Q: A tryptophan sits on a strand in the binding site of this target, a DUF4287 domain-containing protein. What does a minibinder need around it?

Target: MRTEAIENGTDRSWAEWLTFFDRIGAASLDHAALARAVEADGQVTGWWAQAVVIHYEQETGRRVEGQVTGGKFAANASKTVPGDLDEGLARWVALVSDDDAFGGVPLDAEPSSSATEKWRYWRCPLADGSRIQVTVSAKDGGKVVVAVQHDRLESAEDRDRWKAYWRERLTGL

Starting binder: SPKEKRRAKIVEAIWQLQLDVLEHHSPEEILAEINYQLGLTPSEKKGVLKTLTFIKESGKTLSREDINLFMKAHEREQ

Predicted complex (target, then binder):
Amino acid sequence: MRTEAIENGTDRSWAEWLTFFDRIGAASLDHAALARAVEADGQVTGWWAQAVVIHYEQETGRRVEGQVTGGKFAANASKTVPGDLDEGLARWVALVSDDDAFGGVPLDAEPSSSATEKWRYWRCPLADGSRIQVTVSAKDGGKVVVAVQHDRLESAEDRDRWKAYWRERLTGL
Amino acid sequence: SPKEKRRAKIVEAIWQLQLDVLEHHSPEEILAEINYQLGLTPSEKKGVLKTLTFIKESGKTLSREDINLFMKAHEREQ
Repeated sequence: MRTEAIENGTDRSWAEWLTFFDRIGAASLDHAALARAVEADGQVTGWWAQAVVIHYEQETGRRVEGQVTGGKFAANASKTVPGDLDEGLARWVALVSDDDAFGGVPLDAEPSSSATEKWRYWRCPLADGSRIQVTVSAKDGGKVVVAVQHDRLESAEDRDRWKAYWRERLTGL
Repeated sequence: SPKEKRRAKIVEAIWQLQLDVLEHHSPEEILAEINYQLGLTPSEKKGVLKTLTFIKESGKTLSREDINLFMKAHEREQ
């Protein structure tokens, strides 16, 4: 993980932050206690204290990157295709409209779509409690990005399998 | 509470669009979309922009819990 943003925003190197965490006995402190200690020491805002602590927890294995409540995971994949927003959404819908399951997992409800001026959205919950969220947005040169986030996955292994699955499906877009 | 429900809507919008900001769009473009959806206050815009910029510059995706921690800390500072 890159630390440049933290180093620039806190005017302190990551090595100095690690020395700080070692000095305060960070292994025995919870997230709230770590954040309080960073705020008390560092003349950083509470917002930057959160950034520092989250990165520390991720680096030391106390927090998995992208992990949501309950230790669950998300798989992400995207593809850029020619067309406008409505054409991009229509291509996605055509790709998936014949499926009553993804990766062997049935749908939990009918997919739904929504739109704003500059975005299109598509959502589908699956029977295993996971859910698929898709955005369609414009890029230069008459193209759109179709971006898939499949969250509430039970393990990093599931995330990796679903990422490969969605990458393969996106080749047909 | 109403404040927590409002923050949860903002957090969800950031989370939904984080892949877009990370790989495809500027923080300012994503802020504009979130503002279109939710009608953000000036303070909310600042917090959202800082968080989107952090995602882009760090190369990190964040959980909803992480985003909530950032937004809550920003609120406390306002």

A: That is the target's W119, initially flanked by binder residues L17, H25, I30 and E33. All structures and effects here come from computation, with no experimental measurement. Swaps are made in the binder, and the contact partners named belong to the target. Each trial is compared with the parent sequence, the best design so far.

Q: What does T61H/S63Y do?

A: In a binder loop, T61 grazes G66 and N76, while S63 rests against V68. Predicted affinity is about unchanged, so neither swap is kept. H61 makes a backbone hydrogen bond with the target's E65, and Y63 adds G66, F73 and the A74 backbone, without evident benefit.

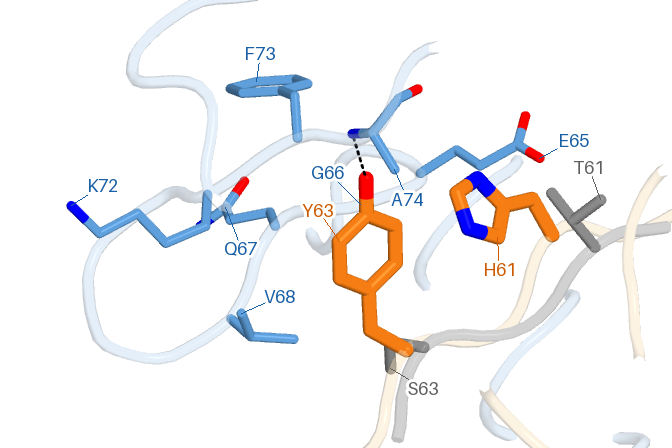
S63Y/T61H, with old side chains gray and new ones orange, near target residues E65, G66, V68, F73 and A74 in blue. Dashes in these pictures mark polar contacts in a single prediction; a bond that most other predictions lack is treated as absent in the text.

Q: And I30E/E65A?

A: I30 lies against W119, and the binder's E65 only brushes V68 and T69. Predicted affinity decreases. E30 still reaches W119, but a charge probably suits that aromatic surface poorly, though E65A may contribute.

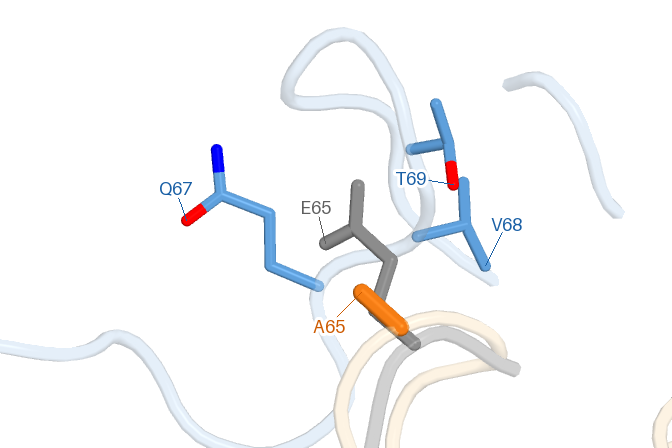
E65A beside target residues Q67, V68 and T69.

Q: How does E33F/K60V fare?

A: E33 hydrogen-bonds to T116 and Y121, and K60 to H55 and Q58. The predicted effect is strongly negative. F33 lies against W119 and Y121, and V60 against M1. Neither side chain can make the old hydrogen bonds, a likely cost.

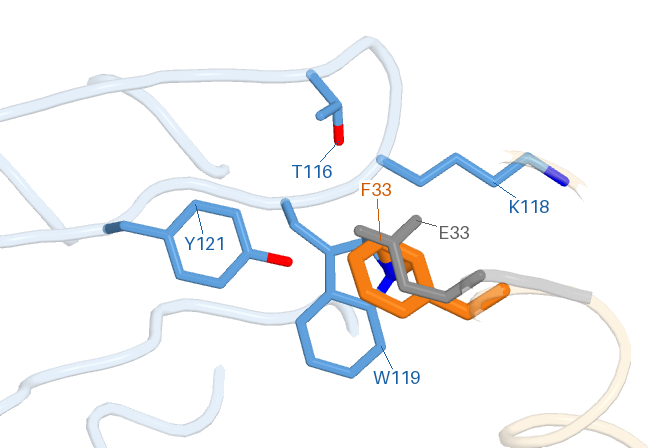
E33F with target residues T116, W119 and Y121.

Q: What about L19I/E65T?

A: L19, in helix 1, touches N76, A147 and Q149; the binder's E65 is peripheral. Predicted affinity holds about level, and the parent sequence stays. I19 loses only A147 and T65 remains marginal, suggesting some tolerance at both positions.

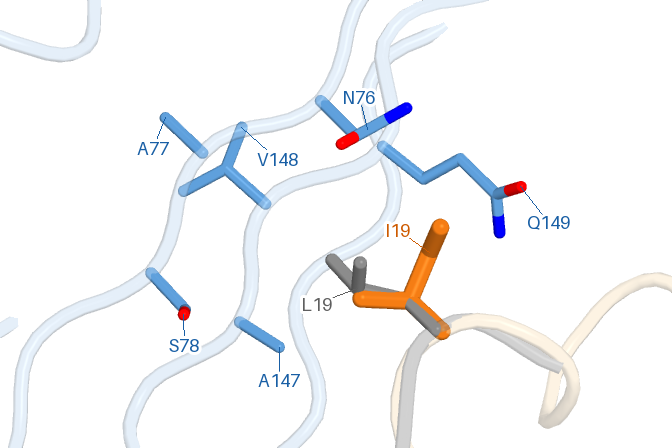
L19I facing target residues N76, A147 and Q149.

Q: What happens with E77D?

A: E77, in helix 4, touches T45 and hydrogen-bonds to the backbone of G46 and W47. Predicted affinity increases, and this becomes the parent sequence. D77 keeps those contacts and settles against G46, despite nearing negatively charged E39. The shorter acid may fit the start of this target helix more snugly.

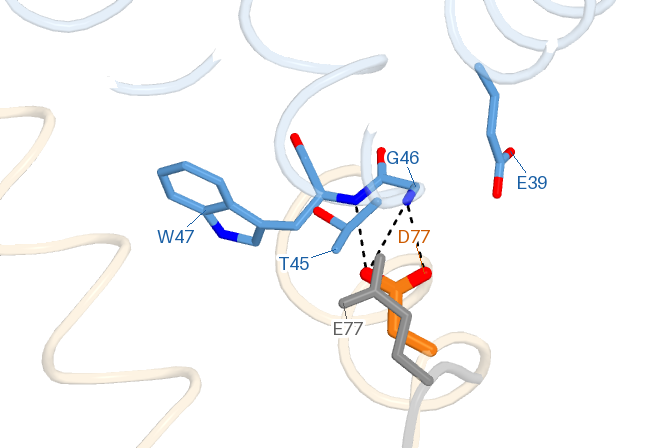
E77D near target residues E39, T45, G46 and W47.

Q: And K60N/D77S?

A: K60 bonds to H55 and Q58, while D77 holds the G46 and W47 backbone. This is expected to be a weaker binder. N60 retains only a contact with M1, and S77 has no stable partner. Either loss could be responsible.

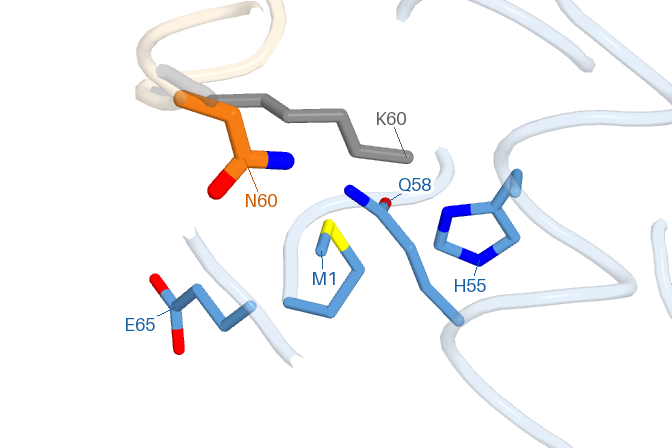
K60N with target residues M1, H55 and Q58.

Q: What does Q16M do?

A: Q16, in helix 1, touches Y121 and hydrogen-bonds to Q133. The predicted effect is neutral, so glutamine stays. M16 lies against both and keeps a backbone bond with Q149, so packing may compensate for the lost hydrogen bond.

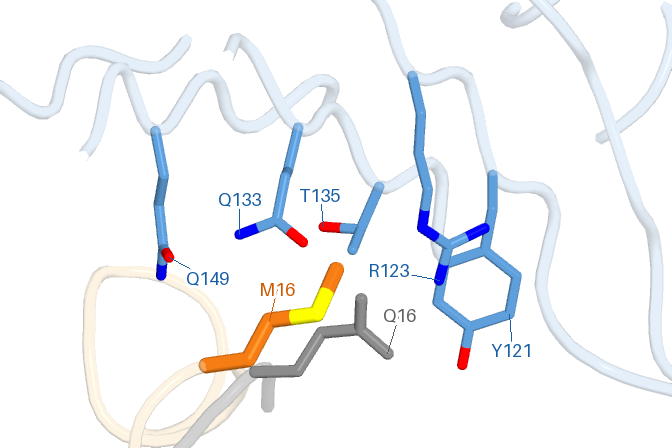
Q16M among target residues Y121, Q133 and Q149.

Q: How about E33R/A73E?

A: E33 bonds to T116 and Y121, and A73 sits against G46. Predicted affinity decreases sharply. R33 bonds instead to the A138 backbone, E73 approaches the like charge of E39, and helix 1 loses bonds to R131 and Q149. Together, the swaps may unsettle the wider interface.

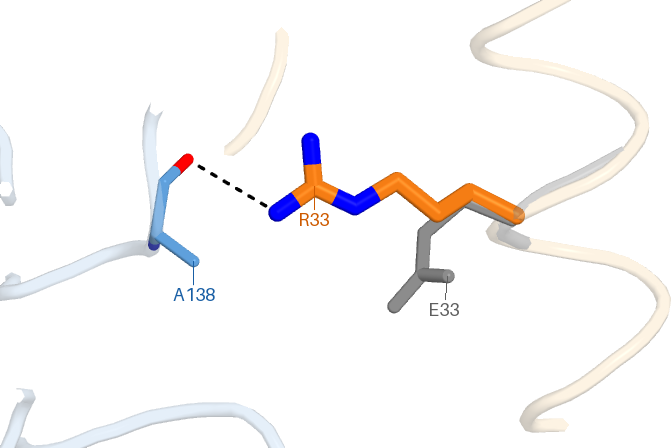
E33R near target residue A138, with the old binder overlaid on the new pose.

Q: And E12D?

A: E12, in helix 1, forms a salt bridge with R131 and a hydrogen bond with Q133. Predicted affinity hardly moves, and E12 stays. D12 keeps only the salt bridge, suggesting that the hydrogen bond is dispensable.

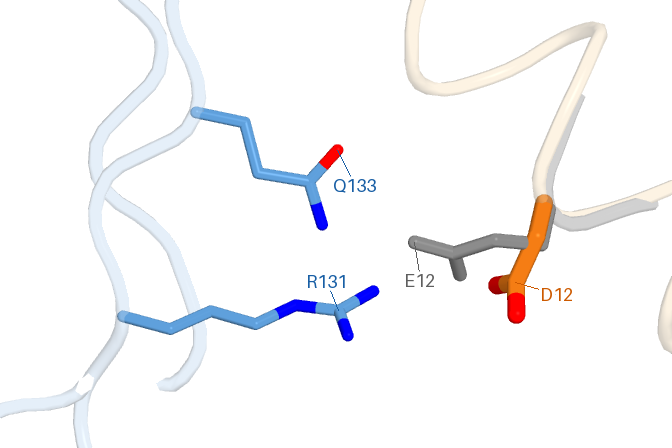
E12D beside target residues R131 and Q133.

Q: What comes of W15Y/K50Q?

A: W15 touches Q149 and D151, while K50, in helix 3, leans on W47. The predicted effect is positive, and both swaps carry forward. Y15 keeps D151 but gives up Q149, and the binder's Q50 still meets W47. The contacts don't explain the gain, and neither swap can be credited alone.

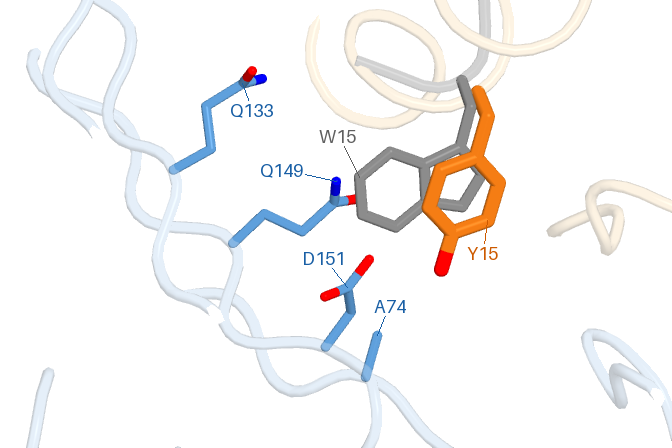
W15Y with target residues Q133, Q149 and D151.

Q: What about Q16D/V21P?

A: Q16 bonds to Q133, and V21 has no lasting partner. This is expected to be a stronger binder and becomes the parent sequence. D16 gains a salt bridge with R131, despite nearby D151, and P21 meets W119. The binder's D20 also trades T135 for N76 and S78. Charge pairing and added nonpolar contact may both help.

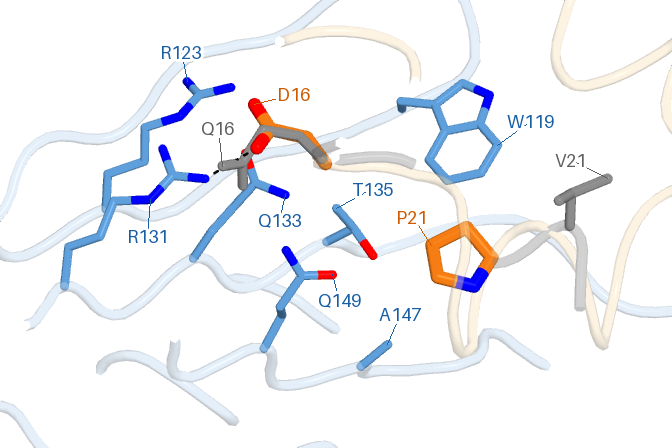
Q16D/V21P with target residues W119, R131 and Q133.

Q: How does E12D fare alongside D20Y?

A: E12 pairs with R131; D20 hydrogen-bonds to N76 and touches S78 and A147. Predicted affinity decreases with E12D/D20Y. Y20 lies across S78, V145 and A147 but loses N76. Although E12D was neutral earlier, here D12 loses its salt bridge, so the tyrosine may not be solely responsible.

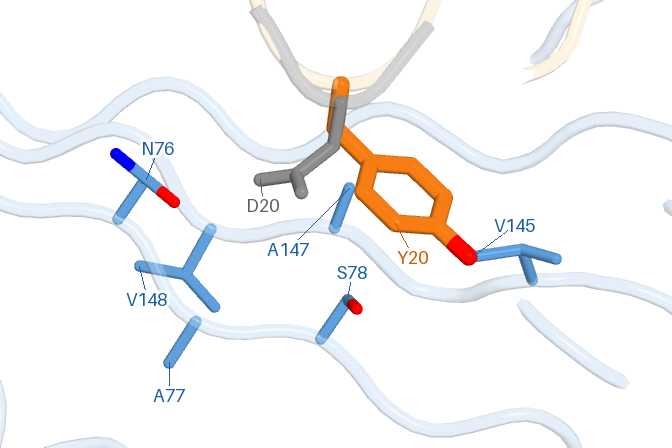
D20Y facing target residues N76, S78, V145 and A147.

Q: And K60Q/T61L?

A: K60 bonds to H55 and Q58, while T61 has no steady contact. The predicted effect is negative. Q60 keeps only Q58, and L61 just skims G66. Losing H55 is a plausible cause, shared by every K60 replacement, though none comes alone.

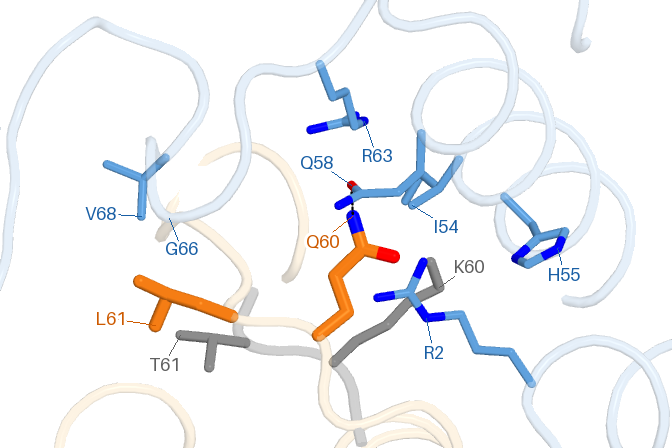
K60Q/T61L near target residues H55, Q58 and G66.

Q: What does L17M/I30S do?

A: L17 and I30 both press against W119, from helices 1 and 2. This is expected to be a much weaker binder. M17 keeps that contact, S30 loses it, and helix 1 sheds contacts with Q133 and N76. Taken with the I30E trial, this suggests position 30 needs hydrophobic bulk.

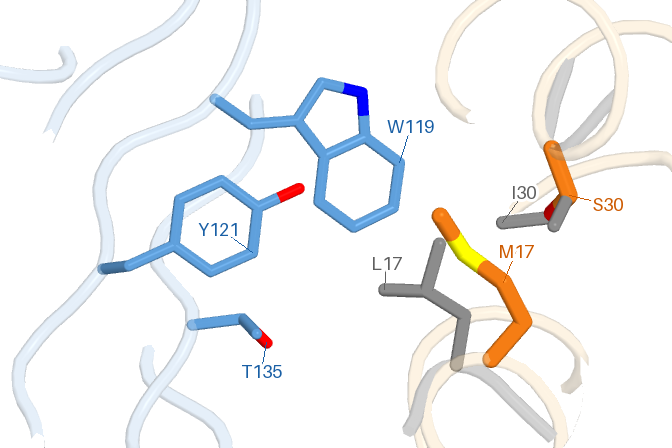
L17M/I30S with target residues W119, Y121 and T135.

Q: What about D66N/D77N?

A: In helix 4, D66 forms a salt bridge with R63, and D77 bonds to the G46 and W47 backbone. Predicted affinity decreases. N66 touches I54 instead, and N77 only grazes its site. Neutral amides cannot form salt bridges and accept hydrogen bonds less strongly, which probably explains the result.

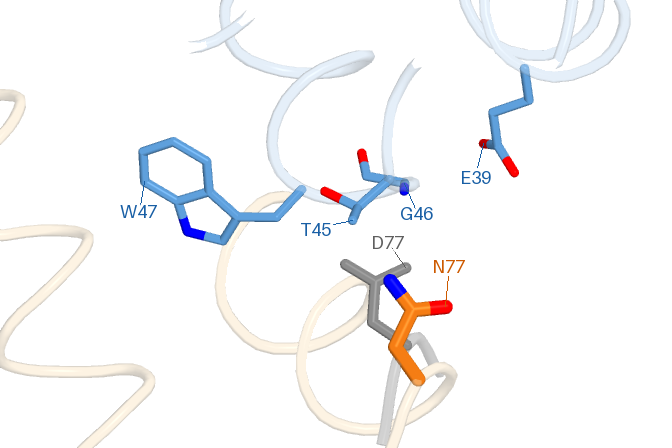
D77N beside target residues E39, T45, G46 and W47.

Q: Which design comes out best overall?

A: The one carrying W15Y/Q16D/V21P/K50Q/E77D, with a confidently modelled interface and much higher predicted affinity than the start: SPKEKRRAKIVEAIYDLQLDPLEHHSPEEILAEINYQLGLTPSEKKGVLQTLTFIKESGKTLSREDINLFMKAHERDQ

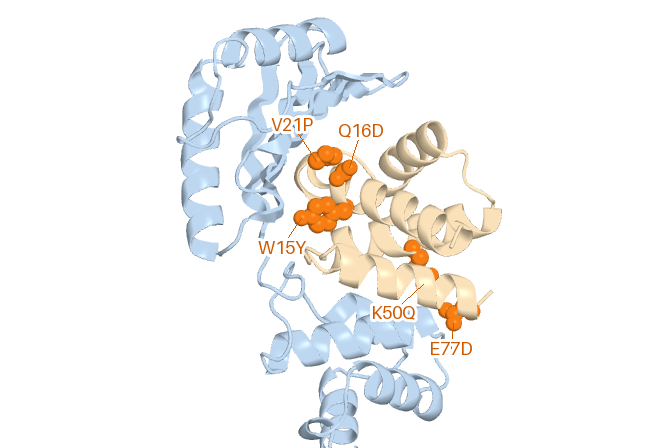
The final complex, with the target pale blue, the binder pale orange and side chains that differ from the start as orange spheres.

Q: So what does this target want from a binder?

A: The predictions favor nonpolar side chains around the target's W119, supplied by binder residues L17, P21 and I30. They also favor well-placed acids on the binder: E12 and D16 for R131, D20 for N76, E33 for T116 and Y121, D66 for R63, and the short D77 for the G46 and W47 backbone. Lysine at 60 reaches H55 and Q58, and tyrosine at 15 with glutamine at 50 is favored as a pair. The binder's aromatic F54 and F70 cover W47 and A51, though no trial varies them.

The predictions argue against polar residues at binder position 30, phenylalanine or arginine at 33, tyrosine at 20, an acid at 73, replacing K60, and neutralizing 66 and 77. These warnings come from paired swaps, so each position's share remains an inference.